# A minibinder for a bacterial cyclic nucleotide-binding domain

A loop tryptophan stands out in this site, bordering a long helical surface of methionines, leucines and arginines. The target is a bacterial cyclic nucleotide-binding domain-containing protein, and the binder is a helical protein of 90 residues.

Target sequence: MQTVARYLPDHPFLAGLDPAATELLAGCAVAVHRRADEFLFREGAPASHFYLLRHGRVAIESRTPGGAIVLDTVEDGEVTGWSWVVPPYRWTFDGRAITDVTAVALDAACLRAHCQDDPRLGHDLMTRFVRLMNQRLQSARVRLIDMYGGGRHG

Starting binder: SPLNKGVELYLDSINYLMGLLVYIGYSKEVIIEIIRDALDFILEIISDDLIERQIDIIDYYLERTDDPEVRELFEEMKQKLEDVREKRKQ

This is the structural model for those sequences.
């Protein structure tokens, strides 16, 4: 049976991170398990964790009066749950497990404390976050161009 | 609407990067460039409701940073959103 500490180095988001730094992050980590249709996070609830998906698929959804709209999906080895930085520090969307999901949740305050104590760790993690966010922005831009072009017929 | 909800997701990513600028000061120049480019794209399709929400978020962060370079970006963003709002009144 694999513990969080033993799994964390294998997650793609942490690829190449120094083993000592990975051990520090394990101190911020808890294992999370969800069955299909259960939620990792709900819109409006406090956002204080960052999720590293180990296995499964998560839908990022927005609730509407007509039902939930799936805006994006998060796959094996990807990450989600970055609303914790942004006021009002609450999830902007639902994160619903499409399949059974295993993930690691990293406490945001714990991560910040370690980054303060070890600026090299802080810089490395920031570089990874920035690259991830830029990649997701570019993907979302493509999707919006398709929607915007299609929606202009009206 | 699906378009408006897609814009919300996009803005969520921008707001995350703004938080990184305020909270963690690494890679500041690169993040500023990413945010500026991302905002310029979304201005054409952002709804009036989301303009107001985004200005509120910018004001929240302006109260939480003294970094002149970050503040300059946030003021620029706010001005661009206000300009769109003003043009739509005409």
């Amino acid at each position: 049976m694999q513990t969080v500490a033993r799994y964390l180095p294998d997650h793609p988001f942490l690829a190449g991170l120094d083993p000592a730094a990975t051990e520090l992050l394990a101190g911020c980590a808890v294992a999370v398990h969800r069955r299909a249709d259960e939620f990792l996070f709900r819109e409006g609830a406090p956002a204080s964790h960052f999720y590293l998906l180990r296995h499964g698929r998560v839908a990022i959804e927005s609730r509407t009066p007509g039902g939930a709209i799936v805006l994006d999906t998060v796959e094996d080895g990807e990450v989600t749950g970055w609303s914790w930085v942004v006021p009002p520090y609450r999830w902007t969307f639902d994160g619903r497990a499409i399949t059974d999901v295993t993930a690691v949740a990293l406490d945001a305050a714990c991560l910040r404390a370690h980054c303060q104590d070890d600026p090299r760790l802080g810089h490395d993690l920031m570089t990874r976050f920035v690259r991830l966010m830029n990649q997701r922005l570019q993907s979302a831009r493509v999707r919006l161009i398709d929607m915007y072009g299609g929606g202009r017929h009206g | 609407s699906p378009l408006n909800k897609g814009v919300e997701l996009y803005l969520d990513s921008i707001n995350y990067l703004m938080g990184l600028l305020v909270y963690i000061g690494y890679s500041k120049e690169v993040i500023i460039e990413i945010i500026r480019d991302a905002l310029d794209f979304i201005l054409e399709i952002i709804s009036d409701d989301l303009i107001e929400r985004q200005i509120d978020i910018i004001d929240y962060y302006l109260e939480r940073t003294d970094d002149p370079e970050v503040r300059e970006l946030f003021e620029e963003m706010k001005q661009k959103l206000e300009d769109v709002r003003e043009k739509r009144k005409q």

All structures and shifts in binding described here are computed, and none has been checked by measurement. Each candidate is compared with the reference, the best design up to that point.

## 1. S13D

Introduced into the binder's first helix, S13D improves the predicted affinity. Ser13 touches only the target's Leu137. Aspartate keeps that contact, reaches Met133 and forms a salt bridge with Arg136. Pairing a short acidic side chain with that arginine is the likely source of the gain. This candidate becomes the reference.

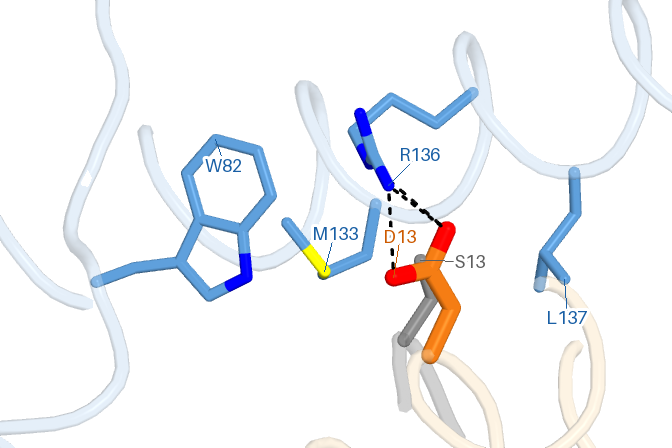
S13D, with the old side chain in gray, the new one in orange, and the target's Trp82, Met133, Arg136 and Leu137 in blue. Dashes in these pictures mark polar contacts in a single prediction; the discussion ignores those that don't recur across predictions.

## 2. G19Y and E44P

With G19Y and E44P together, affinity will probably increase. Gly19, in the first helix, only grazes the target's Val86, whereas tyrosine lies against Trp84 and Val85 and hydrogen-bonds to Arg112. In a binder loop, Glu44 brushes the target's Tyr148, and proline makes no lasting contact.

The tyrosine is the more obvious explanation, but the changes are not tested separately. Both join S13D in the reference, although the binder's Lys5 and Asp12 lose hydrogen bonds to the target.

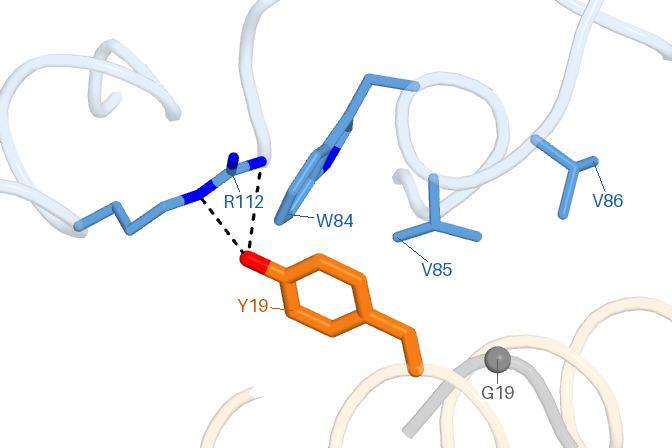
G19Y beside the target's Trp84, Val85, Val86 and Arg112.

## 3. E8M

Engineered into the reference, E8M roughly preserves predicted binding. Glu8, in the first helix, rests against the target's Thr92 and Phe93. Methionine turns to Leu71 instead, and the binder shifts, trading contacts near its N-terminus. The exchange appears to be an even one, so the reference stands.

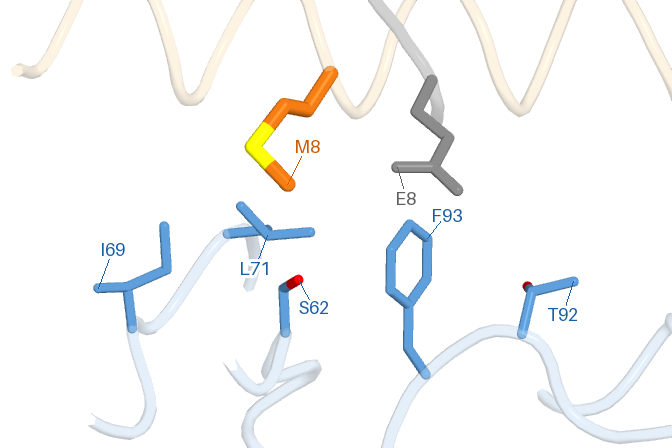
E8M among the target's Ser62, Ile69, Leu71, Thr92 and Phe93.

## 4. F41W

Modelled on the target, the F41W variant seems no different as a binder. Phenylalanine and tryptophan at this second-helix position both cover the target's Arg141, Leu144 and Ile145. The patch apparently accepts a larger ring but offers it no new partner. Phe41 stays.

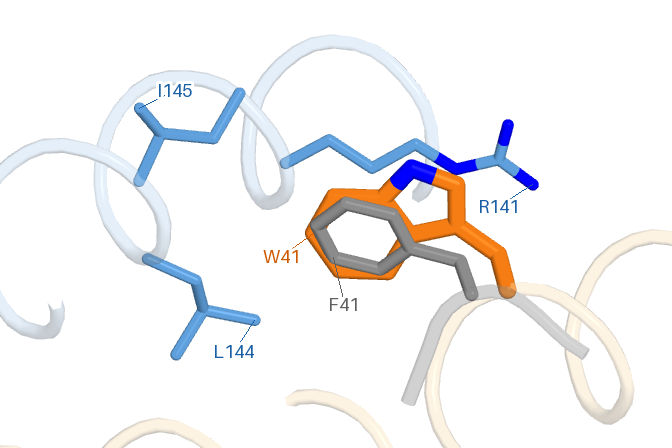
F41W against the target's Arg141, Leu144 and Ile145.

## 5. I31L and R53Q

Together, I31L and R53Q compromise the predicted affinity. In the second helix, Leu31 meets the target's Met126 and Val130 just as isoleucine does. In the third, Arg53 skims the target's Thr92, while glutamine has no steady partner. The binder's Leu17 loses the target's Val130, but so it does in the neutral F41W candidate. The contacts leave this drop unexplained, and neither change is kept.

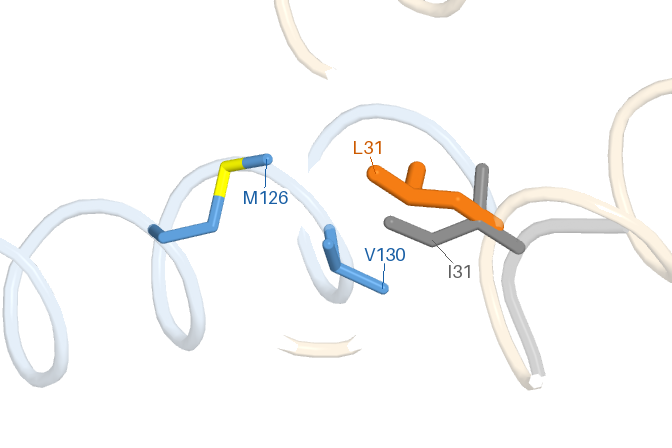
I31L next to the target's Met126 and Val130.

## 6. I14R and I45V

Given I14R and I45V, affinity will probably fall sharply. First-helix position 14 hardly reaches the target's Leu137 with either side chain, and loop position 45 keeps its contact with the target's Tyr148. The binder shifts, however, separating its Leu9 from the target's Ile60 and its Tyr10 from Ala140.

A charge in place of Ile14 may disturb the binder's own packing, though the shorter valine could also contribute. Both changes are dropped.

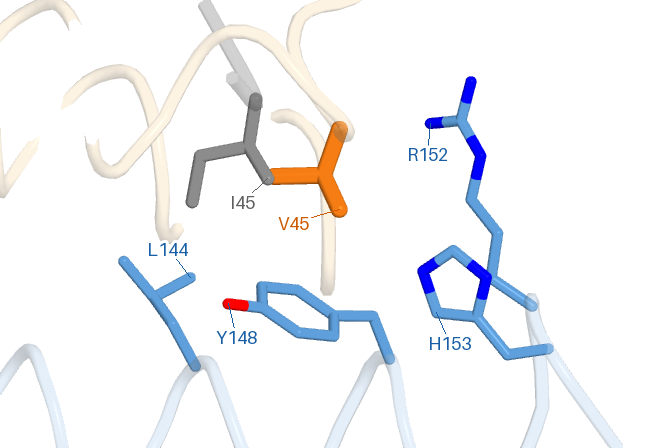
I45V near the target's Leu144, Tyr148, Arg152 and His153.

## 7. G6N

Built into the first helix, G6N leaves predicted binding about where it is. Gly6 makes glancing contact with the target's Leu71 and Leu144, and asparagine reaches Met147. There is room for a side chain, but a polar amide probably gains little against a methionine. The reference keeps glycine.

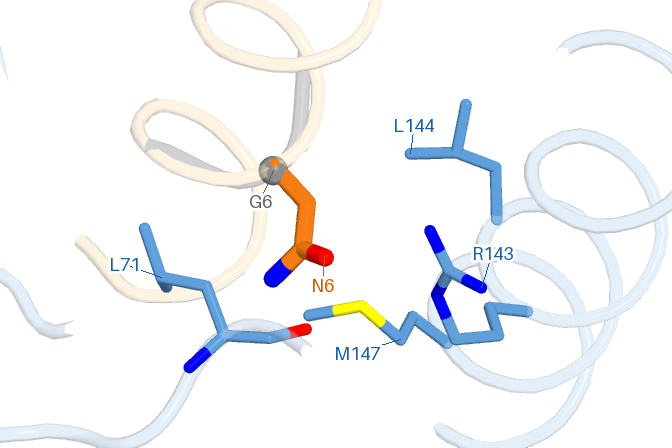
G6N with the target's Leu71, Arg143, Leu144 and Met147.

## 8. Y60M

The modelled Y60M variant looks like a weaker binder. From the third helix, Tyr60 lies against the target's Pro87 and hydrogen-bonds to Tyr89. Methionine does neither, only brushing Pro88, and the binder shifts. A flat ring suits a proline surface and the hydroxyl supplies a polar link, so losing both plausibly explains the decline. Tyr60 is retained.

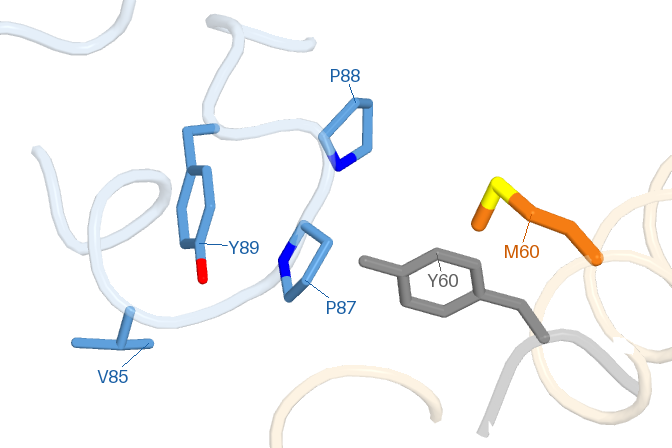
Y60M beside the target's Val85, Pro87, Pro88 and Tyr89.

## 9. A38V

Placed in the second helix, A38V lowers the predicted affinity. Ala38 sits against the target's Leu137, yet the larger valine only skims Leu137 and Arg141. The binder moves, and its Pro2, Glu8 and Leu9 each give up a contact. My reading is that a branched side chain fits poorly where the helices approach this closely. Alanine stays.

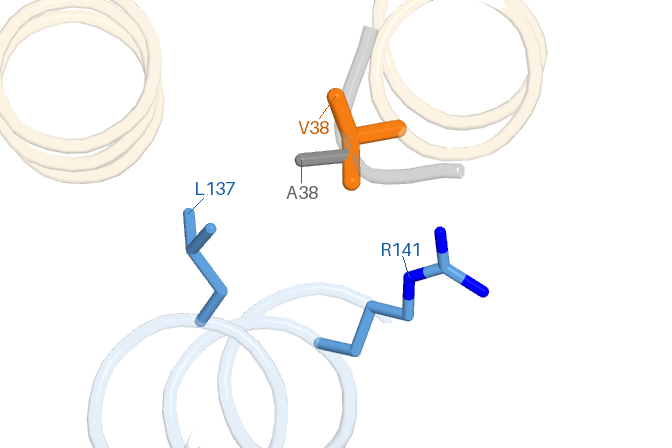
A38V facing the target's Leu137 and Arg141.

## 10. Y16L

With Y16L, affinity will probably stay put. Tyr16, in the first helix, nestles among the target's Trp82, Trp84, Val85, Phe129 and Met133. Leucine lets go of Trp84 and Val85 but holds the rest, and the binder's Leu20 picks up Phe129. This hydrophobic pocket seems not to require an aromatic ring. The reference is unchanged.

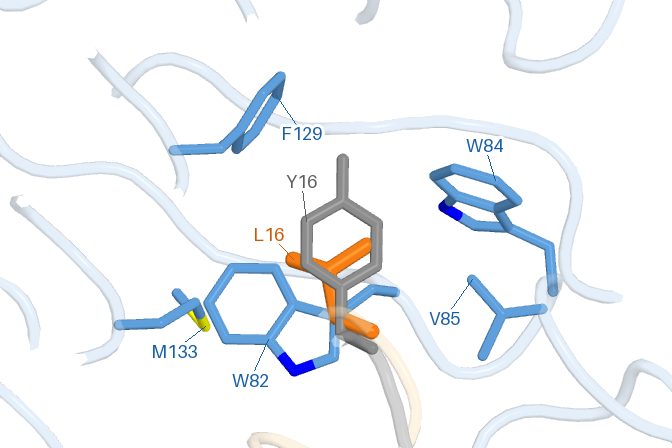
Y16L among the target's Trp82, Trp84, Val85, Phe129 and Met133.

## 11. E8R and I14V

Added to the first helix, E8R and I14V loosen predicted binding. Like glutamate, Arg8 touches the target's Phe93, and it forms a salt bridge with Glu43 and a hydrogen bond to the Thr92 backbone. Val14 meets the target's Leu137 more fully than isoleucine does.

However, the binder's Leu9 loses the target's Ile60 and Leu71, and its Tyr10 loses Ala140. The new polar links may not repay that lost packing, though neither change can be singled out. Both are set aside.

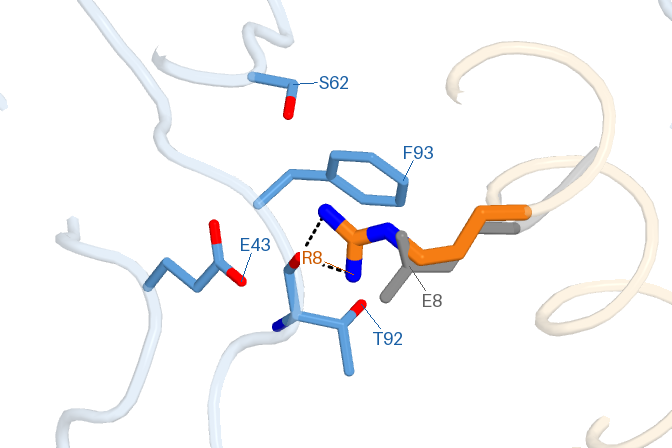
E8R near the target's Glu43, Ser62, Thr92 and Phe93.

## 12. L9I and Y16H

The variant carrying L9I and Y16H is modelled as a much weaker binder. Ile9 keeps the target's Leu71 and Phe93 but misses Ile60, which leucine reaches. His16 hydrogen-bonds to the backbone of the target's Trp82 and Ser83 and still touches Met133, but loses Trp84, Val85 and Phe129.

Since leucine is tolerated at 16, histidine's polarity is a likelier problem than its size. Ile9 may share the cost, and neither change is kept.

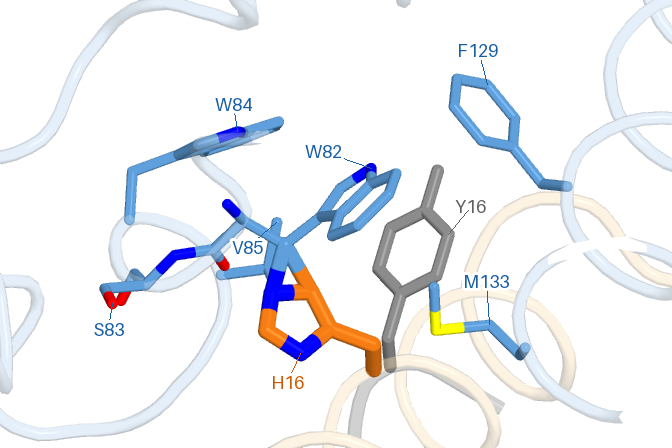
Y16H with the target's Trp82, Ser83, Trp84, Val85, Phe129 and Met133.

## 13. V7L and D13W

Introduced together into the first helix, V7L and D13W severely compromise the predicted affinity. Leu7 settles against the target's Leu144, which valine only grazes. Trp13 touches the same target residues as aspartate but forfeits the salt bridge with Arg136 and a hydrogen bond to Trp82.

Its bulk may also crowd the binder's Tyr16, which loses the target's Trp84. This fits the earlier benefit of aspartate, although V7L is not tested alone. The reference stands.

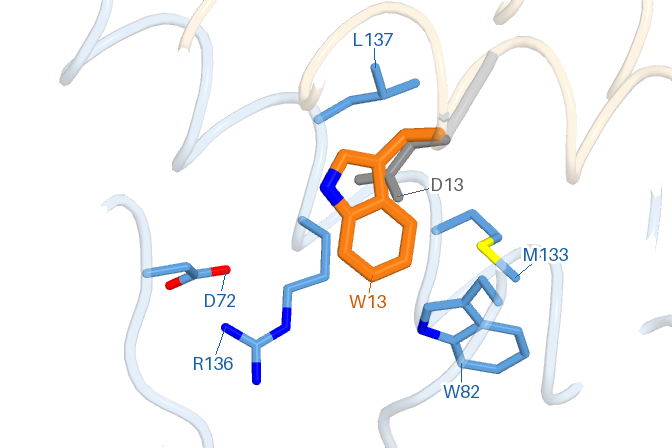
D13W among the target's Asp72, Trp82, Met133, Arg136 and Leu137.

## 14. L20W and Y61M

With L20W and Y61M, affinity will probably decrease. In the first helix, Leu20 touches the target's Met126, and tryptophan extends to Leu111, Cys115 and Phe129 as well. In the third, Tyr61 rests on the target's Val86 and hydrogen-bonds to the Val85 backbone. Methionine loses that bond and scarcely reaches Val86.

Losing the tyrosine may outweigh the added packing, or the tryptophan may itself fit badly. Neither change is carried forward.

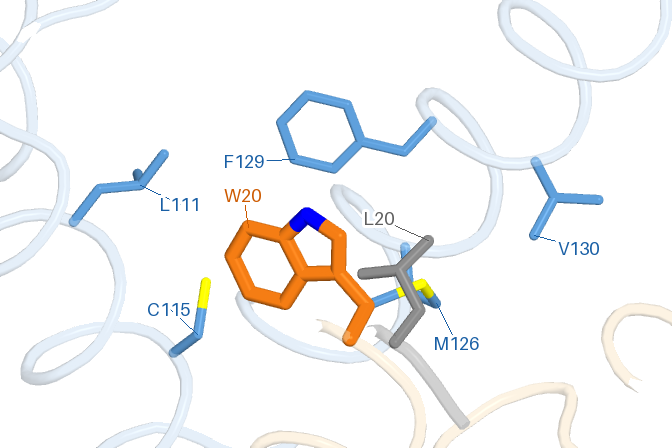
L20W beside the target's Leu111, Cys115, Met126, Phe129 and Val130.

## 15. Y10F and F41L

Engineered into the reference, Y10F and F41L greatly loosen predicted binding. Phe10, in the first helix, keeps the target's Leu137, Ala140 and Leu144, but loses tyrosine's contact and hydrogen bond with Arg141. Leu41 touches only the target's Arg141, giving up Leu144 and Ile145. The salt bridge from the binder's Asp37 to Arg141 also disappears.

The pair appears to dismantle the network around this arginine, though each change's share is unknown. Both are dropped.

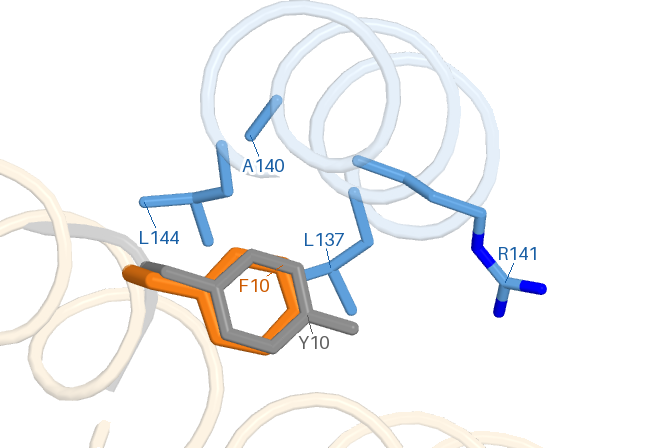
Y10F against the target's Leu137, Ala140, Arg141 and Leu144.

## The final design

The best design is the second candidate, carrying S13D, G19Y and E44P. It is predicted to bind far better than the starting design, and its interface is modelled with confidence.

Final binder: SPLNKGVELYLDDINYLMYLLVYIGYSKEVIIEIIRDALDFILPIISDDLIERQIDIIDYYLERTDDPEVRELFEEMKQKLEDVREKRKQ

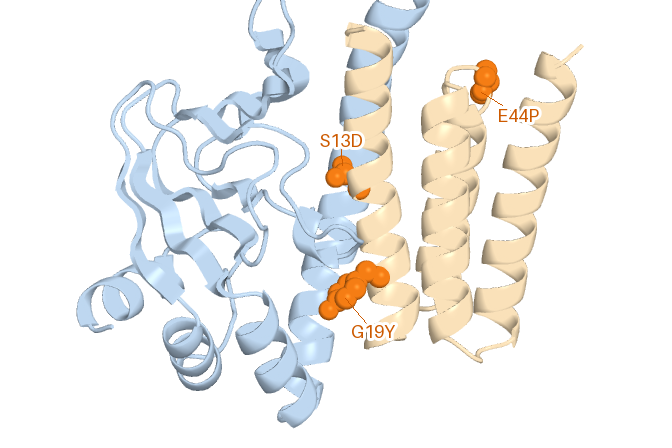
The final complex, with the target in pale blue, the binder in pale orange and the side chains that differ from the start as orange spheres.

## What this target wants

The predictions favor hydrophobic packing combined with polar partners for the target's arginines. The clearest case is a short acid at binder position 13, facing Arg136. The best design also offers Tyr19 to Arg112, a change seen only alongside Pro44, and both Tyr10 and Asp37 to Arg141.

Elsewhere on the binder, the models favor tyrosine or leucine at 16, an aromatic ring at 41 and a small residue at 38. Leu9 is worth keeping against the target's Ile60, Leu71 and Phe93, as are Tyr60 and Tyr61 along the target's stretch from Val85 to Tyr89.

Valine at 38 and methionine at 60 each weaken predicted binding on their own. Paired changes also argue, less directly, against bulk at 13, a polar side chain at 16 and replacing Ile14. Extra contacts are not enough in these models, particularly when they come at the expense of existing packing or hydrogen bonds.